A binder at this site on a GFA family protein from a Verrucomicrobiota bacterium faces a mixed chemical problem. It must cover hydrophobic strand residues, meet the exposed backbone of glycine-rich stretches, and accommodate charges of both signs.

Target: MEIAGGCLCGGTRYVLKVAPFSLVDCHCHDCRRSCGAPCVTWGSVRRADLIIGGREPRKVAHAGRIRSFAACCGTHLFFEESSDSETIDVTIASLDDPAPFAPQKVIWLEDKLPWVVIDQSLPSFPRSSAEGESKKNKTEKVKKSYKGSNGIEK

Starting design, a 68-residue minibinder: QEEPEVSYERYSEEDLKEMLRMYIRLLFRLEGGEDYQAFVELMNKMDKKELRAFLKYLERAYEERIQQ

Here is the predicted structure of the unmutated complex.
Amino acid sequence: MEIAGGCLCGGTRYVLKVAPFSLVDCHCHDCRRSCGAPCVTWGSVRRADLIIGGREPRKVAHAGRIRSFAACCGTHLFFEESSDSETIDVTIASLDDPAPFAPQKVIWLEDKLPWVVIDQSLPSFPRSSAEGESKKNKTEKVKKSYKGSNGIEK
Amino acid sequence: QEEPEVSYERYSEEDLKEMLRMYIRLLFRLEGGEDYQAFVELMNKMDKKELRAFLKYLERAYEERIQQ
């Protein structure tokens, strides 16, 4: 059975040859801003498992990442870490039948809007779900990270 | 507006058939029945150029359907 989706107006369609993996809800600032939404549910496939048809999506490069939007109606469809990444992410909400593909993790909680409620049974992470090797030294980081050390002016 | 259409040259014959099956289901609401199977058999007799032409035809039919 094919897993398919597309944009709001139907001008861009796609097929996933396999079920997406790495199903996450991302609350990061960029996902919120790019979709106009409090968070975005993503699933990953290998590039060869994504077939795009109809009209070419419009690619937007930002902060070294690439986001693809339907050029006809603006629906956010895909995300790529880079132009040569092995995987591509798909907005689960743009699938024709997204219900089987619920997120399994919540990421970027530090950017989550305060009025958004999350499923507390899911593992959740302040940033990405990769094991933070940031040194559990939060207290030490705060004490050591005097403001001037950031050096970054607005 | 003039968004470029997917040329489909980057896709294999199998990929074209996957896309065609998706459009056939959308347009005719067929889910594995005899009529769906008849379309599949028709596709299997097409060469790659014919598959692309058929796909472009179904794309246009679908776009017209959703504009109603």

Nothing here is measured in a lab; every structure and every outcome is a computed prediction.

## Trial 1: L26M and Y62V

Q: Binder Leu26 grazes target Arg13 and Asp96, while Tyr62 rests on target Gly10 and Arg13. Would L26M with Y62V be considered affinity-maturing?

A: No, predicted affinity stays flat. Met26 packs against Arg13 while Val62 hardly reaches it, so the changes may offset each other. The starting design remains the current lead.

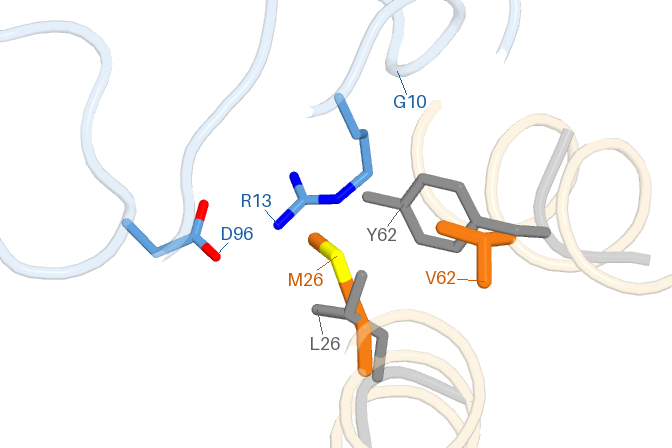
L26M and Y62V beside target Gly10, Arg13 and Asp96, with old side chains gray, new ones orange and target residues blue. In every panel, a dashed line is a polar contact in that particular model; only those that persist from model to model count as bonds in the text.

## Trial 2: E59Q

Q: Glu59, in the binder's third helix, packs on target Gly54 and hydrogen-bonds to its backbone. Is E59Q affinity-enhancing, affinity-reducing or affinity-neutral?

A: Affinity-enhancing in the model, and it is kept. Gln59 retains the packing without the hydrogen bond. A neutral amide may be cheaper to bury against glycine than a carboxylate, though the contacts alone do not explain the gain.

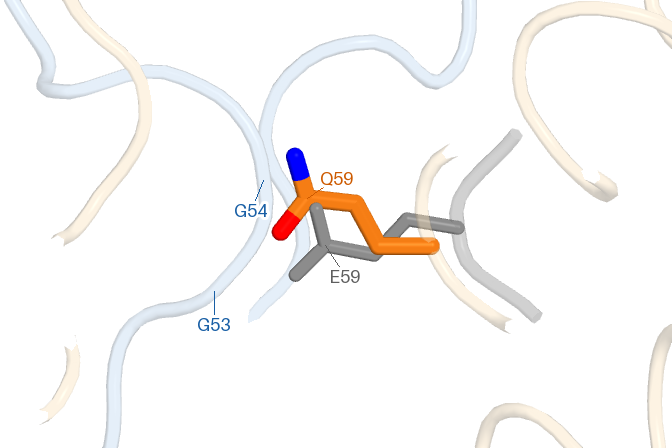
E59Q near target Gly53 and Gly54.

## Trial 3: E5R, E18I, I24T and Q67N

Q: Binder Glu5 lies against target Arg55, and Glu18 touches target Ile51 close to the like-charged target Glu2. Binder Ile24 and Gln67 make no lasting contact. Do E5R, E18I, I24T and Q67N together bring a gain of affinity?

A: Yes, predicted affinity improves, and all four enter the current lead. Ile18 packs on target Glu2, Val15, Lys17 and Ile51, plausibly replacing repulsion with hydrophobic contact. Arg5 lies against Gly54 and Arg55 despite the like charge, while Thr24 and Asn67 stay off the target. No single substitution can take the credit.

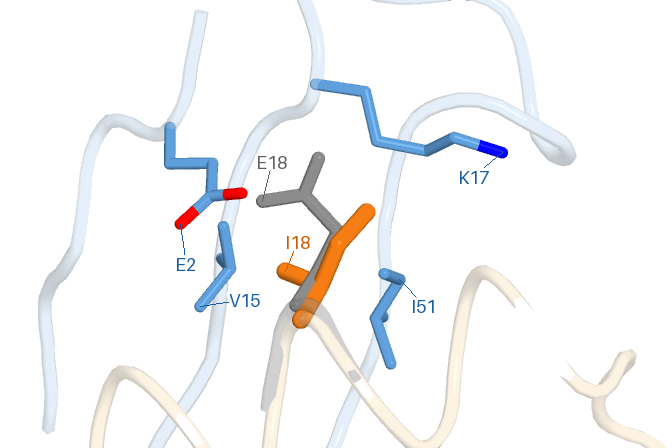
E18I among target Glu2, Val15, Lys17 and Ile51.

## Trial 4: E3M, I18P, R21L and Y23F

Q: Binder Glu3 touches target Ala71 and bonds through its backbone to Arg55, while Ile18 covers the patch around target Val15. Arg21 pairs with target Glu2, and Tyr23 contacts target Arg13 and the Gly54 backbone. Are E3M, I18P, R21L and Y23F together expected to enhance or reduce affinity?

A: They are expected to reduce it sharply, and are dropped. The variant has no reliable pose from which to read contacts. Proline probably disrupts the first helix, Leu21 cannot form a salt bridge, and Phe23 lacks a hydrogen-bonding hydroxyl. Any of these could contribute.

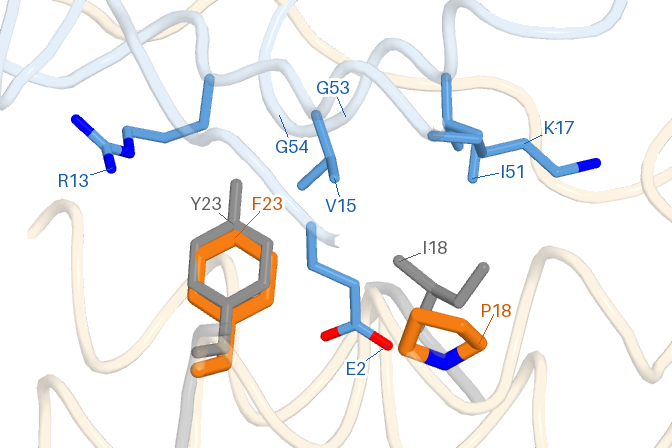
I18P and Y23F laid onto the earlier design's pose, near target Glu2, Arg13, Val15, Ile51 and Gly54.

## Trial 5: M19L and F39V

Q: Binder Met19 sits on target Val15, Ile51 and Gly53, and Phe39 has no steady target contact. Is the M19L, F39V variant a gain, a loss or neutral for binding?

A: Neutral, as predicted, so neither is kept. Leu19 trades Val15 for Ile52, binder Ile18 loses Ile51, and Val39 stays off the target. Hydrophobic contact seems to shift without growing.

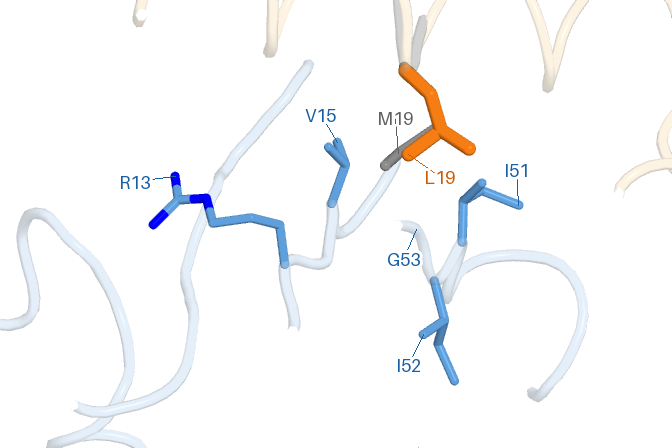
M19L beside target Val15, Ile51, Ile52 and Gly53.

## Trial 6: E3F

Q: Glu3, in the binder's N-terminal loop, touches target Ala71 and makes a backbone hydrogen bond to Arg55. Would E3F mature affinity?

A: No, computed affinity holds level, and the current lead stands. Phe3 keeps the bond and packs on Arg55, Ala71 and Cys72, but this wider contact is apparently not enough.

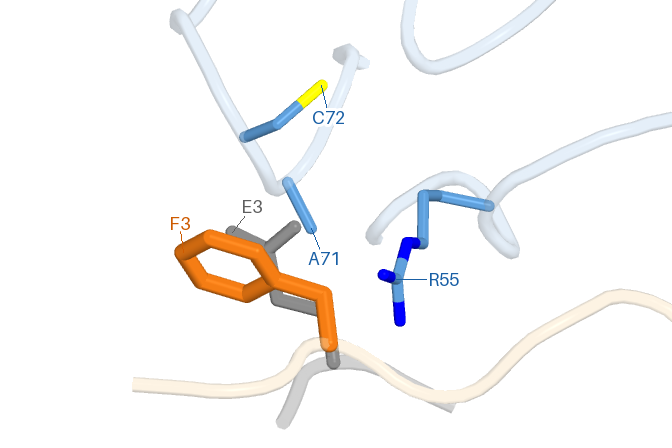
E3F beside target Arg55, Ala71 and Cys72.

## Trial 7: E3F and M19L

Q: Binder Glu3 still sits by target Arg55 and Ala71, and Met19 on target Val15, Ile51 and Gly53. How should E3F with M19L be categorised: enhancing, reducing or neutral?

A: Predicted to be affinity-enhancing, and both join the current lead. Phe3 covers Arg55, Ala71 and Cys72, and Leu19 covers Ile51, Ile52 and Gly53. Binder Glu14 gains a salt bridge to target Lys17, although Ile18 and Tyr62 lose some packing. Two small benefits may add up here, or F39V may have masked a benefit of Leu19 earlier.

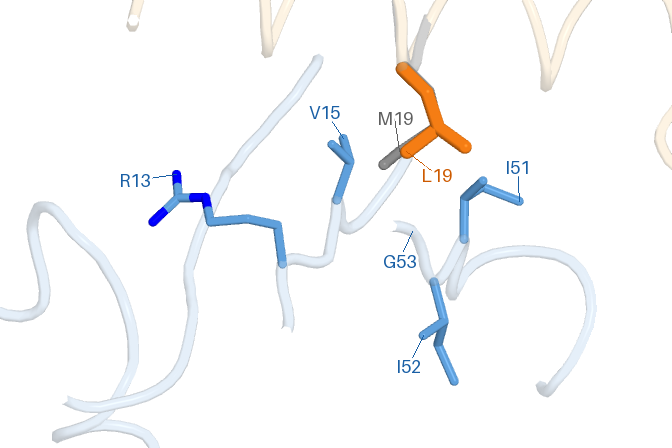
M19L against target Val15, Ile51, Ile52 and Gly53.

## Trial 8: L26T

Q: Binder Leu26, in the first helix, now packs on target Arg13. Is L26T a gain-of-affinity substitution?

A: No, it reduces predicted affinity and is discarded. Thr26 only brushes Arg13, and amid other shifts the binder loses contacts with target Ala4, Lys17 and Ile52. Since methionine also reached Arg13, this position probably needs a longer nonpolar side chain to lie along the arginine.

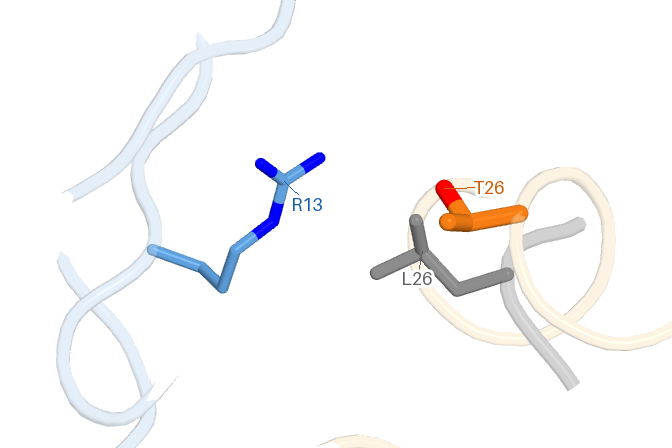
L26T next to target Arg13.

## Trial 9: E14D

Q: Binder Glu14 forms a salt bridge with target Lys17. Is E14D expected to enhance or reduce affinity?

A: It is expected to do neither, and Glu14 stays. The shorter Asp14 loses the bridge, which may be dispensable because binder Asp15 also pairs with Lys17.

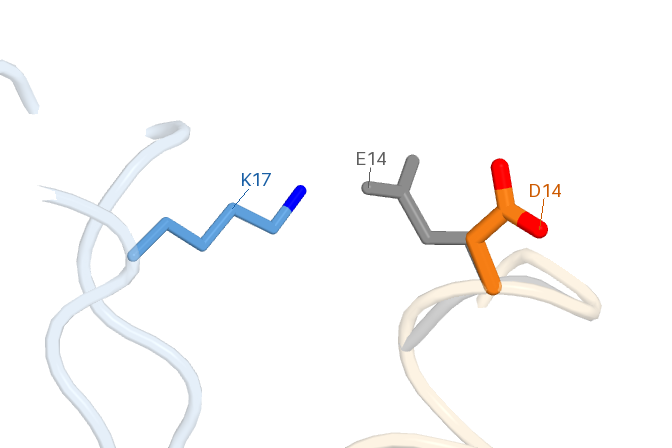
E14D near target Lys17.

## Trial 10: E2D

Q: The binder's own Glu2 has no lasting contact with the target. Should E2D be labelled a gain, a loss or neutral?

A: Neutral in the prediction, and not kept. Asp2 preserves the charge and likewise makes no steady contact, so little seems to change.

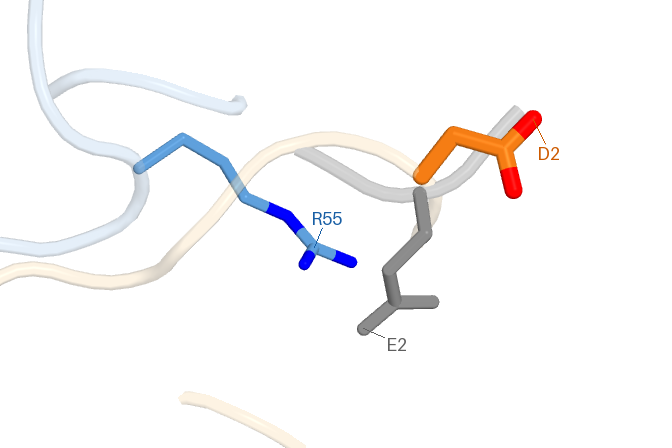
Binder E2D near target Arg55.

## Trial 11: R29G and G33T

Q: Arg29 and Gly33 lie in a binder loop, neither holding on to the target. Would R29G with G33T count as affinity-maturing?

A: No, modelled affinity stays flat, and the pair is left behind. Neither new residue engages the target, and the loop appears to tolerate the altered flexibility.

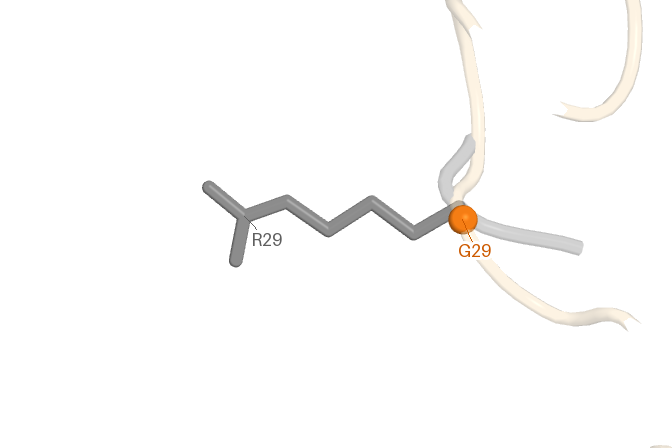
R29G, with no target residue close enough to draw.

## Trial 12: F3L

Q: Binder Phe3 packs on target Arg55, Ala71 and Cys72. Is F3L enhancing, reducing or neutral for affinity?

A: Affinity-neutral by prediction, and Phe3 stays. Leu3 gives up packing on Arg55 but keeps its backbone bond to it, along with Ala71 and Cys72. An aromatic ring seems optional.

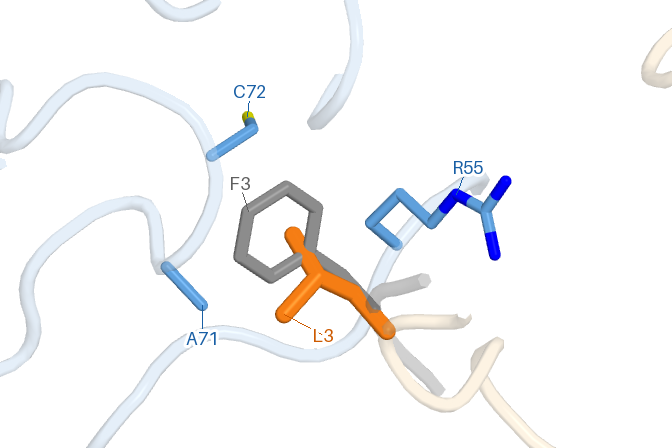
F3L beside target Arg55, Ala71 and Cys72.

## Trial 13: L20I and L42M

Q: Binder Leu20 and Leu42, in the first and second helices, make no steady target contact. Do L20I and L42M bring a gain of affinity?

A: No, predicted affinity is unchanged, and neither is adopted. Both stay hydrophobic and off the interface, probably leaving the binding face intact.

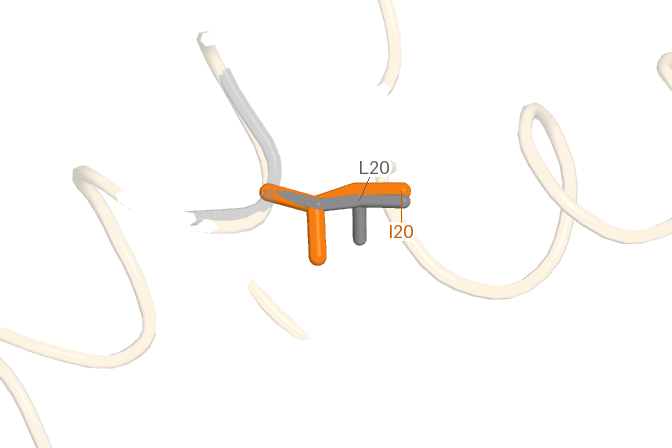
L20I, with no target residue within drawing range.

## Trial 14: R29G and L42M

Q: Binder Arg29 and Leu42 both lack a lasting contact with the target. Is R29G with L42M expected to enhance or reduce affinity?

A: Neither effect is expected, so the current lead stands. Gly29 and Met42 also stay clear of the target, which likely explains the indifference.

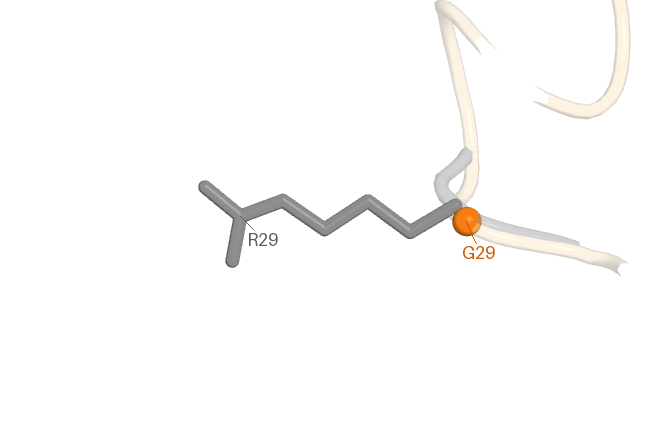
R29G, shown without any nearby target residue.

## Trial 15: F3W, P4M, R5L and V6A

Q: Binder Phe3 covers target Arg55, Ala71 and Cys72, and Arg5 leans on Arg55. Pro4 and Val6 pair backbones with target Glu56 and Gly54 respectively, and Val6 packs on Ile52, Gly53 and Glu56. Is the F3W, P4M, R5L, V6A variant a gain, a loss or neutral?

A: A predicted loss, and it is set aside. Met4 and Ala6 keep the backbone pairing, but Ala6 loses the packing, Leu5 barely meets the target, and Trp3 loses Cys72 and the bond to Arg55. Backbone pairing may need side-chain support, though the four effects cannot be separated.

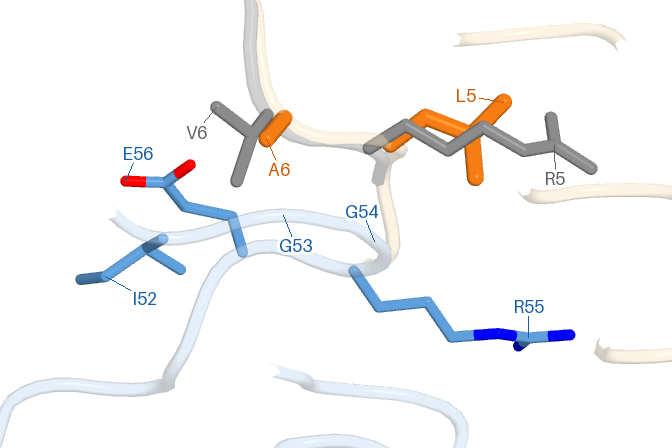
V6A and R5L along target Ile52, Gly53, Gly54, Arg55 and Glu56.

## Trial 16: R5K

Q: Binder Arg5 packs on target Arg55, positive charge beside positive charge. Would R5K mature affinity?

A: No, predicted affinity stays flat, and Arg5 remains. Lys5 reproduces both the packing and the like charge, suggesting that either long side chain serves.

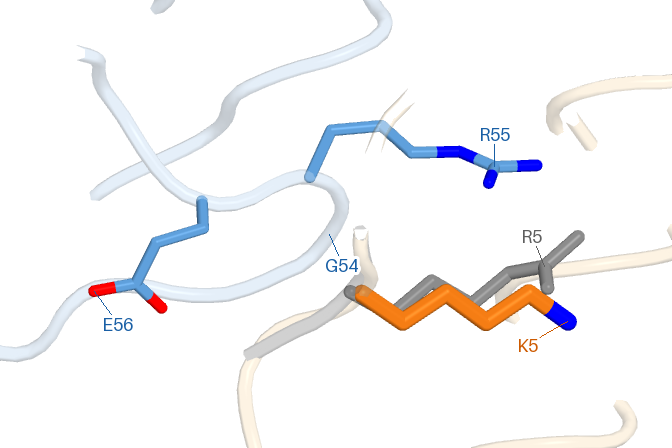
R5K near target Gly54, Arg55 and Glu56.

## Trial 17: V6T and L30P

Q: Binder Val6 packs on target Ile52, Gly53 and Glu56 and pairs backbones with Gly54, while Leu30 sits in a loop without steady target contact. Are V6T and L30P together enhancing, reducing or neutral?

A: Affinity-reducing in the model, and neither is kept. Thr6 adds a hydrogen bond to the Gly54 backbone but loses valine's packing, and the binder's Glu14 salt bridge disappears. As with alanine, lost hydrophobic contact is a plausible cause, although Pro30 could strain its loop.

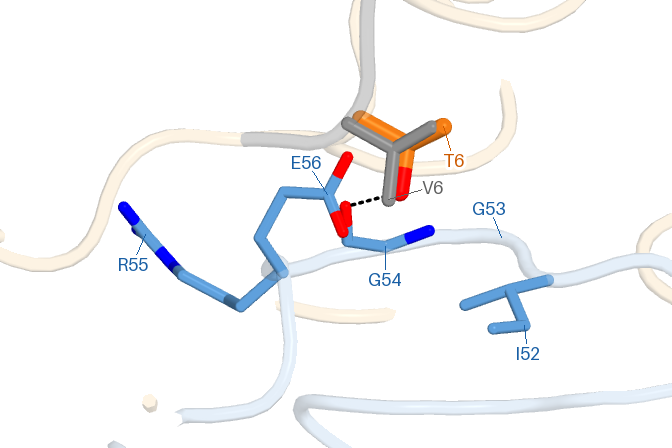
V6T beside target Ile52, Gly53, Gly54, Arg55 and Glu56.

## What this target wants

The best design comes from trial 7 and carries E3F, E5R, E18I, M19L, I24T, E59Q and Q67N. It is predicted to bind far better than the start, with a confidently modelled interface.

Final design: QEFPRVSYERYSEEDLKILLRMYTRLLFRLEGGEDYQAFVELMNKMDKKELRAFLKYLQRAYEERINQ

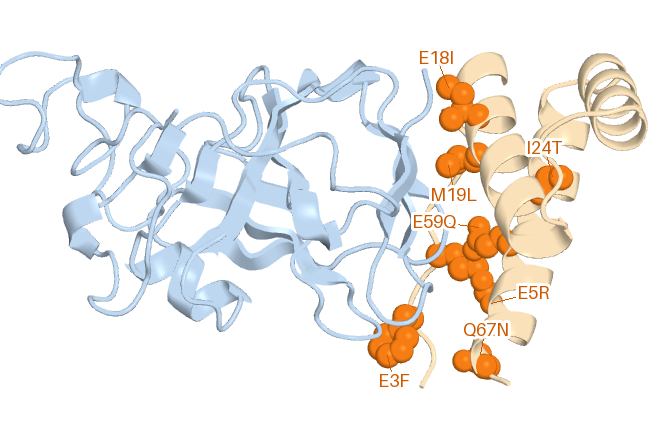
The final complex, with the target pale blue, the binder pale orange and side chains that differ from the start as orange spheres.

The predictions favor an N-terminal binder loop that pairs its backbone with target Gly54 and Glu56, with phenylalanine or leucine at position 3, arginine or lysine at 5, and valine at 6. Along the first helix they favor hydrophobic Ile18, Leu19 and Met22 over the target's strands, and a long nonpolar residue at 26 against target Arg13. Neutral glutamine is preferred to glutamate at 59, against target Gly54.

Binder Tyr8, Tyr11 and Tyr23 hydrogen-bond to the target backbone. Asp15 pairs with target Lys17, Arg21 and Arg25 with target Glu2, and Glu63 with target Arg55, though none of these binder residues is tested alone.

The predictions argue against threonine at 26 and, less certainly because other substitutions came along, against proline at 18 and alanine or threonine at 6. Substitutions confined to positions off the interface leave predicted affinity about where it was.